# Tuning a minibinder against a Burkholderiales antitermination protein

The starting design is a helical minibinder of 73 residues, sitting on a mostly helical face of an antitermination protein from Burkholderiales (the target sequence may cover just one domain).

Target: MARIEWVRQRLENWARWTTQRSEGALGYPKQSAFARLAGRGRRADTVIPIDSVDASLTDDAVQALRWERPHLYLTLVHIYVQGSDIKRTAVKLCKAESTIKAHLEQADQALAMWFRDRARLADEVRQRAAGGFTT

Starting binder: SSSLSLLEILALILFEREPRRNRDGRGYIIEALREFDRAYEAAENGGEDAVIAVLDDVLSEDDIRRFERLASA

Computed backbone of the complex, before any changes:
């Protein structure tokens, strides 16, 4: 199985949101506003804006995965939140490297399905709300 | 017979428990990673007794009971 790039990008956004400190802020990184606005972090120290709405939705998907597939969840938090590579994660979780790779692929598939199912449900709710206005 | 390692069981417990504090879920994940890394380092450097000392420090009584159930399964 192959990795799913749009899922990876959403998980990276979620991980940035997860690692932010909550010292009275809305979860934004504690970098100078000048560095963020100037974009200077792209080459040496990256400042990437966080989509907190998408991060919160992705967290819902990851929490659903935690309940159903805890070994996939453990792999995700080590790879994305802690930033461990596959080899290190395999050692820490007592798994083969091939197992960690499989976990990442399986997590991509499960999250992609969760997002598609959520989008379908949201469309159904919007259709019901639109049809809920009567004469 | 049980085949889960002590570290695998610990990971399941630390990352599944509910946070006691009124913090967002973000702090919960970071704390669980830190606590797991303490236990991993203890296993690497100090062996079983060092791991047990870390478990006693980071696990509640309910966590310990769940640990024992998983270890005996």
């Amino acid at each position: 199985m192959a990795r799913i790039e749009w899922v990876r990008q959403r998980l990276e956004n979620w991980a940035r949101w997860t690692t932010q400190r909550s010292e009275g802020a809305l979860g934004y990184p504690k970098q100078s506003a000048f560095a963020r606005l100037a974009g200077r972090g792209r080459r040496a120290d990256t400042v990437i804006p966080i989509d907190s709405v998408d991060a919160s939705l992705t967290d819902d998907a990851v929490q659903a995965l935690r309940w159903e597939r805890p070994h996939l969840y453990l792999t995700l938090v080590h790879i994305y939140v802690q930033g461990s590579d596959i080899k290190r994660t395999a050692v820490k979780l007592c798994k083969a490297e091939s197992t960690i790779k499989a976990h990442l692929e399986q997590a991509d598939q499960a999250l992609a399905m969760w997002f598609r199912d959520r989008a379908r449900l949201a469309d159904e709710v919007r259709q019901r709300a639109a049809g809920g206005f009567t004469t | 017979s049980s085949s889960l390692s002590l570290l695998e069981i610990l990971a399941l417990i630390l990352f599944e428990r509910e946070p006691r504090r009124n913090r967002d879920g973000r702090g919960y994940i970071i704390e669980a990673l830190r606590e797991f890394d303490r236990a991993y380092e203890a296993a690497e450097n100090g062996g079983e007794d060092a791991v047990i000392a870390v478990l006693d420090d980071v696990l509640s009584e309910d966590d310990i009971r769940r640990f024992e159930r998983l270890a005996s399964a």

Binder helix 1 lays A11, L12 and F15 around target L74, while its E8 pairs with target K95. Helix 3 sets I29 and L33 against target V81, and F36, D37 and Y40 around target K92. Between them, binder R26 reaches from a loop to target W17.

All structures and binding outcomes here are computed, and none is measured. Each step mutates the reference, meaning the best design so far, and only improvements carry forward.

## 1. Y to R at position 40

Replacing Y with R at position 40 is expected to hurt. The tyrosine on helix 3 rests against target V91 and K92, whereas the variant cannot be placed reliably. A positive charge beside that lysine may be unwelcome.

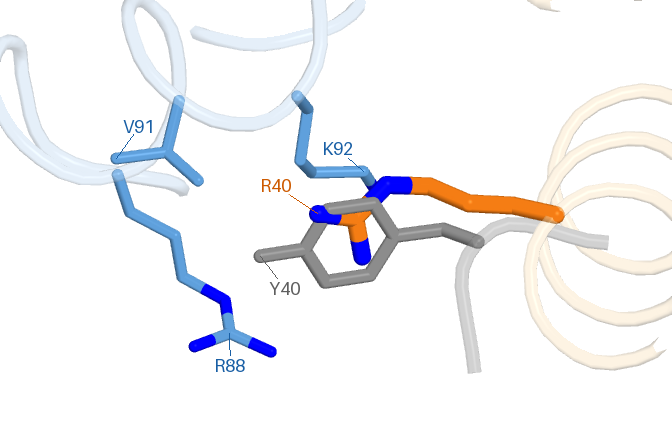
Y to R at position 40 near target R88, V91 and K92, with the old side chain gray, the new one orange and target residues blue. In every panel, a dashed line is a polar contact in that particular model; some don't hold up in repeat predictions, and the text doesn't count them.

## 2. E to L at position 8, E to P at position 16

Predicted affinity falls with this pair. Binder E8 makes a salt bridge to target K95, and binder E16 hydrogen-bonds through its backbone to target R66. The new pose is uncertain, but leucine cannot pair charges and proline may distort helix 1.

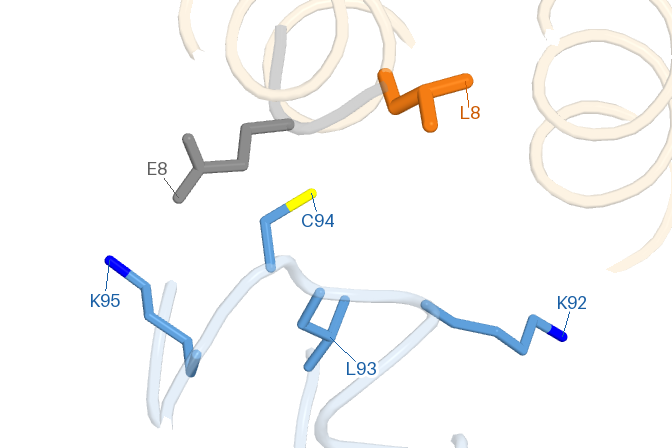
E to L at position 8, beside target K92, L93, C94 and K95.

## 3. A to I at position 11, F to W at position 15

The modelled interface deteriorates when both residues grow. Both originally touch target L74, and the phenylalanine also meets target Y73, V77 and H78. Crowding under helix 1 is plausible, though there is no dependable pose to confirm it.

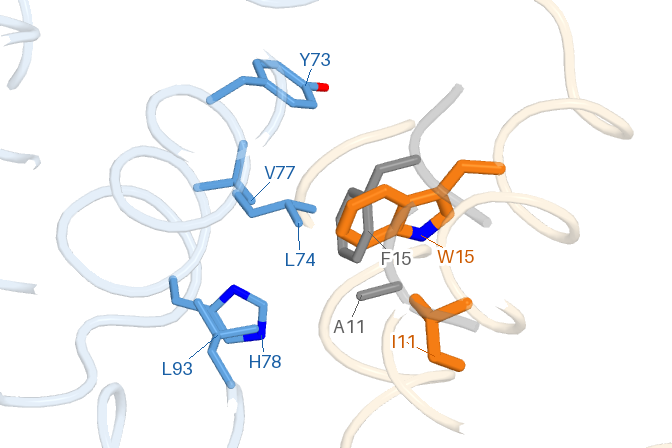
A to I at position 11 and F to W at position 15, overlaid on the reference pose near target Y73, L74, V77 and H78.

## 4. E to F at position 8, D to I at position 37

Exchanging these acids for hydrophobic residues gives a predicted loss and an unsettled pose. Phenylalanine cannot keep the salt bridge to target K95. Isoleucine can replace neither the aspartate's salt bridge to target K92 nor its hydrogen bond to target Q82. Either mutation could be responsible.

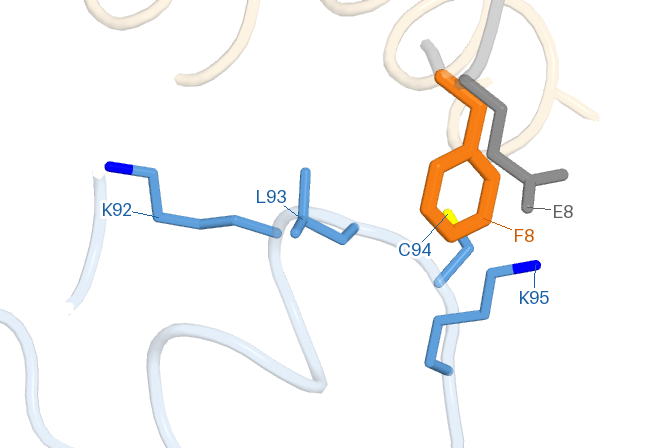
E to F at position 8, overlaid on the reference pose near target K92 through K95.

## 5. R to T at position 26, L to M at position 33

Together these are expected to hurt. Binder R26 hydrogen-bonds to the backbone of target W17, while binder L33 nestles among target H78, V81 and Q82. Threonine may lack the reach, or flexible methionine may fit less snugly; the variant's placement is too doubtful to tell.

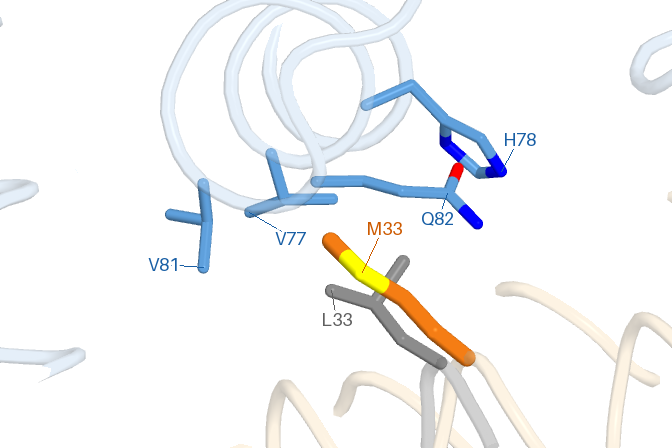
L to M at position 33, among target V77, H78, V81 and Q82.

## 6. I to M at position 29

This mutation alone makes predicted affinity fall. The isoleucine contacts target T18, V77 and V81, and no convincing pose emerges with methionine. Since both are hydrophobic, the compact, branched shape probably matters.

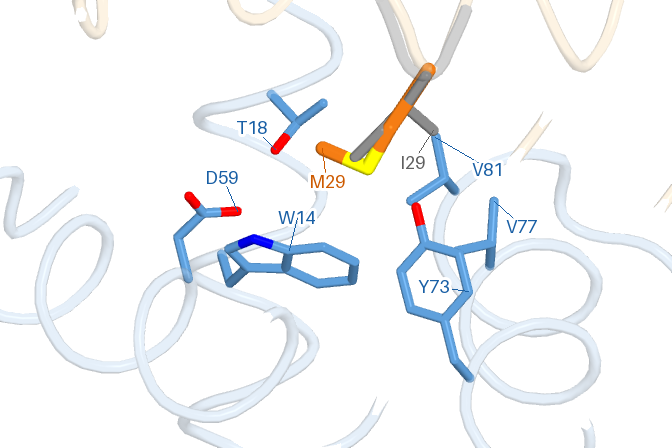
I to M at position 29, near target W14, T18, V77 and V81.

## 7. D to H at position 24, L to E at position 33

The result is a predicted loss, with no clear binding mode. Binder D24 lies in a loop without lasting target contact. Putting a charge where binder L33 covers target V81 looks the likelier cause, though the pair does not isolate it.

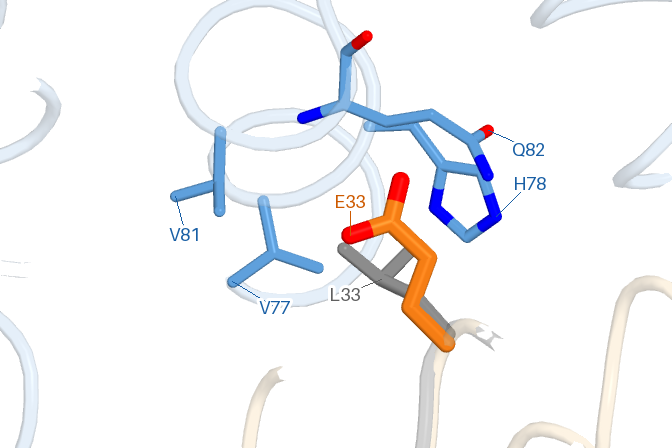
L to E at position 33, overlaid on the reference pose among target V77, H78, V81 and Q82.

## 8. E to T at position 8

Predicted affinity is about unchanged, so the reference stays. Threonine gives up the salt bridge to target K95 and finds no stable partner. Elsewhere, binder L4 gains contact with target C94, and binder E16 loses its backbone bond to target R66. The salt bridge seems dispensable in this pose.

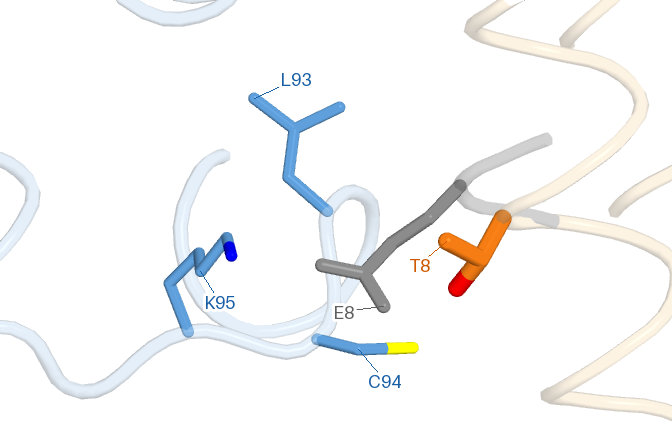
E to T at position 8, beside target L93, C94 and K95.

## 9. L to N at position 7, F to I at position 15

The modelled interface improves, and both mutations enter the reference. Where leucine only grazes target K92, asparagine hydrogen-bonds to that residue's backbone and touches target L93. The smaller isoleucine keeps only target Y73 from the phenylalanine's partners.

The binder also shifts. Its L4, E8 and L12 gain contacts with target P70, H71 and Y73, respectively. Its A11 leaves target L74, and its E16 and R26 lose their hydrogen bonds. An amide suits an accessible backbone group, and less bulk may let helix 1 resettle, but neither mutation can take sole credit.

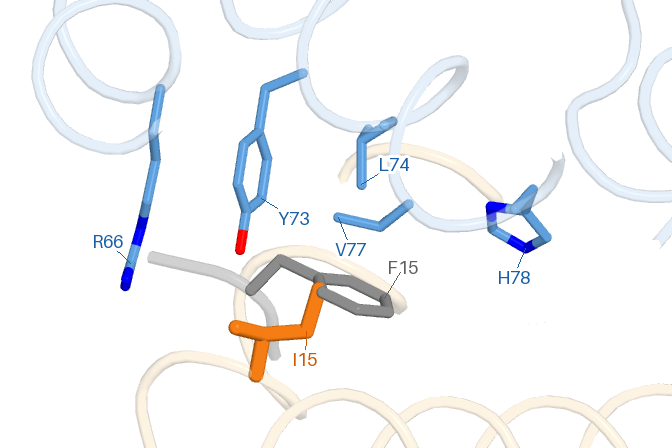
F to I at position 15, near target R66, Y73, L74, V77 and H78.

## 10. F to L at position 36, Y to F at position 40

Trimming both side chains brings a predicted loss. The original rings lean on target K92, and the variant has no trustworthy pose. Aromatic rings suit lysine's long chain and charge, so the missing ring could matter, as could the missing hydroxyl.

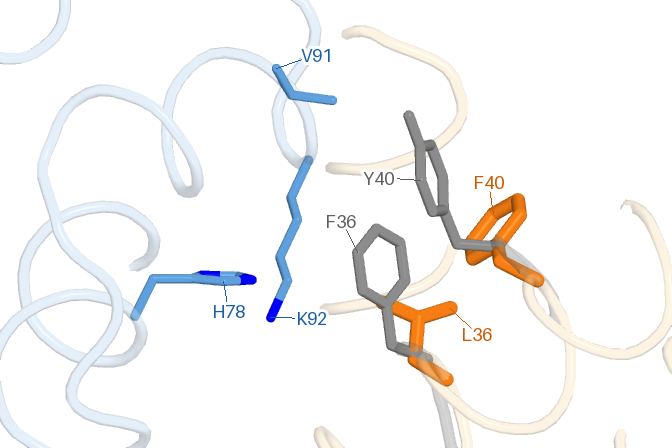
F to L at position 36 and Y to F at position 40, near target H78, V91 and K92.

## 11. E to I at position 8, R to L at position 26

Predicted affinity falls sharply. In the shifted reference, binder E8 hydrogen-bonds to target H71, touches target L74 and L93, and pairs with target K95. Binder R26 lies against target W17. The new contacts are unresolved, but aliphatic replacements would forfeit both the polar bonds and any cation–aromatic attraction.

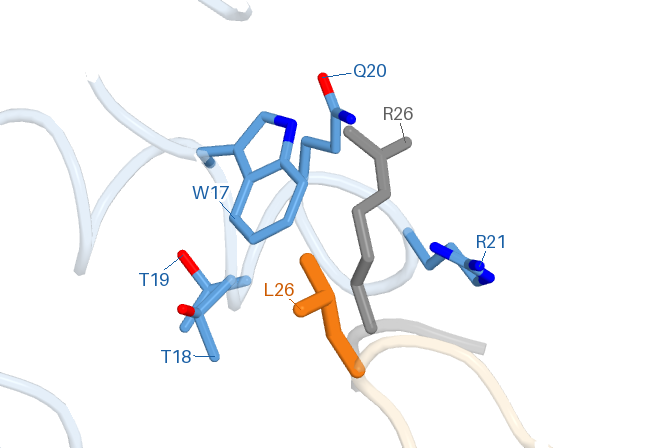
R to L at position 26, beside target W17 through R21.

## 12. E to D at position 41

Shortening this helix 3 acid is expected to help, and it is kept. Glutamate has no lasting contact, and aspartate just brushes target R88. Binder L12 gains target R66, and binder G27 forms a backbone-to-backbone hydrogen bond with target T18. Meanwhile, binder N7 leaves target L93 and binder E8 loses its bond to target H71. Charge attraction may contribute, but so faint a contact explains little.

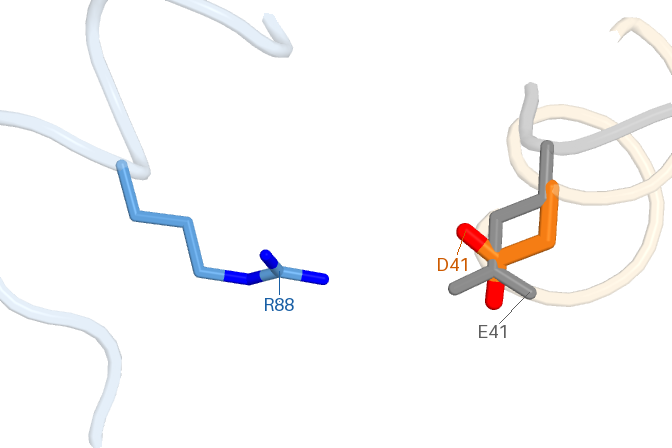
E to D at position 41, near target R88.

## 13. N to Y at position 7, I to F at position 29

The modelled interface deteriorates badly, leaving no reliable pose. Binder N7 bonds to the backbone of target K92, while binder I29 fits among target W14, V77 and V81. Large rings may disrupt that bond, overfill that patch, or both.

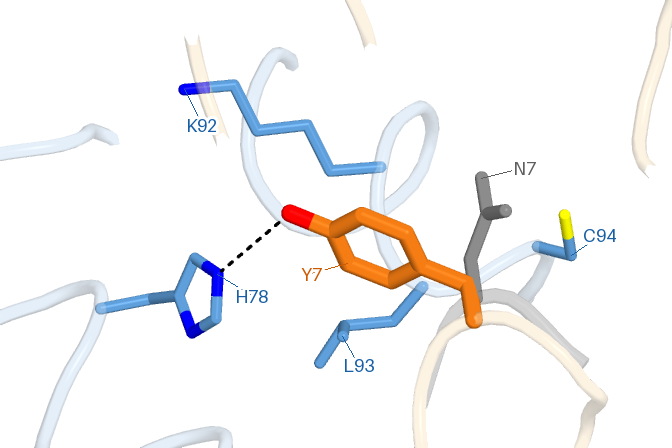
N to Y at position 7, near target H78, K92, L93 and C94.

## 14. S to P at position 2

Proline here yields a predicted gain and joins the reference. Serine has no consistent partner, whereas the proline ring rests on target H71. That contact, perhaps with a stiffer N-terminal loop, seems to outweigh losing the bond from binder G27 to target T18.

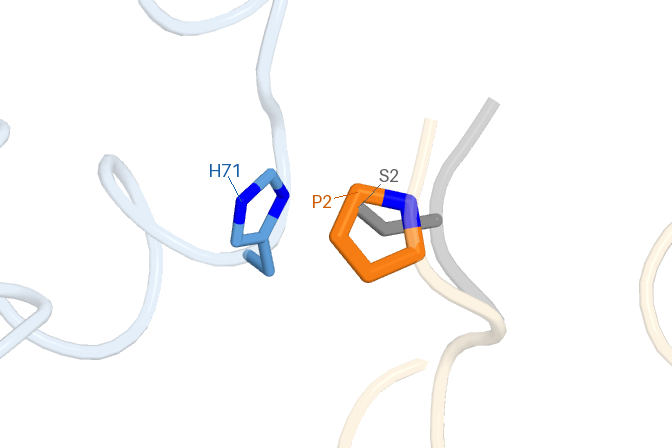
S to P at position 2, beside target H71.

## 15. E to N at position 18, D to R at position 56

Predicted affinity rises, and both mutations carry forward. Neither loop position 18 nor helix 4 position 56 holds a target contact, before or after. Binder I15 regains target Y73 and binder G27 regains its bond to target T18, while binder R26 leaves that threonine. Any effect appears indirect, and the contacts do not reveal its cause.

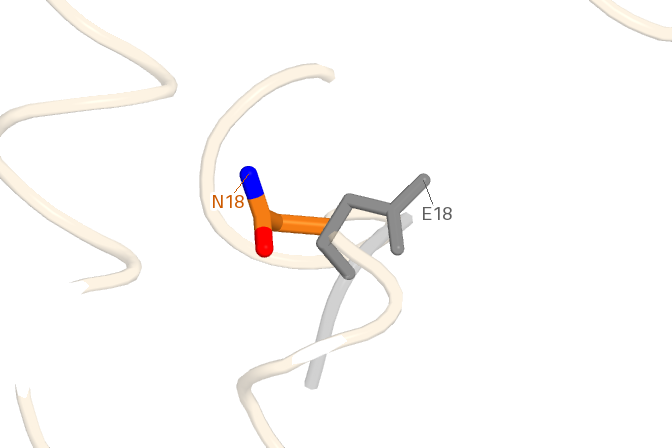
E to N at position 18, with no target residue close enough to draw.

## 16. Y to F at position 40

Removing this hydroxyl is expected to hurt, so tyrosine stays. Phenylalanine keeps target K92 and adds target V91, so local packing does not explain the loss. Changes farther away may: although binder R26 regains target T18 and binder R21 moves clear of the like-charged target R66, binder L12 and I29 lose target R66 and W14, respectively.

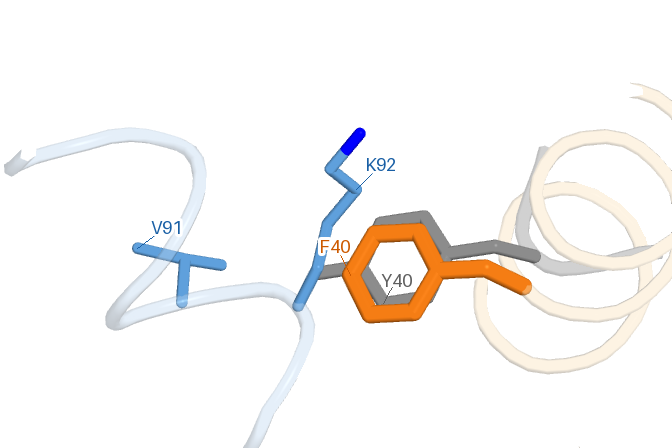
Y to F at position 40, beside target V91 and K92.

## The resulting design and what the target wants

The best design is the reference from step 15, a large predicted gain over the start. It carries S to P at position 2, L to N at 7, F to I at 15, E to N at 18, E to D at 41 and D to R at 56, and its interface is modelled with confidence.

Final binder: SPSLSLNEILALILIERNPRRNRDGRGYIIEALREFDRAYDAAENGGEDAVIAVLRDVLSEDDIRRFERLASA

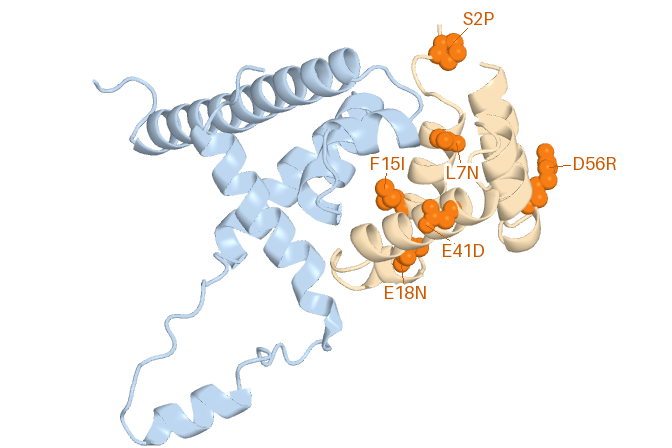
The final complex, with the target pale blue, the binder pale orange and side chains that differ from the start as orange spheres.

The predictions favor a core of branched aliphatic side chains: binder L12 and I15 against target Y73, and binder I29, I30 and L33 around target V81. They also favor surrounding target K92, with rings at binder F36 and Y40, an acid at D37 and a backbone-binding amide at N7. At the edges, binder E8 and E16 form salt bridges to target K95 and R66, while binder R26 and G27 hold target W17 and T18.

The single mutations argue against methionine at binder position 29 and arginine or phenylalanine at 40. Less firmly, the pairs argue against larger side chains at 7, 11, 15 and 29, proline at 16, charge at 33, and replacing binder R26 or D37. Overall, the predictions favor preserving the contact face of helix 3 while adjusting helix 1 and the periphery.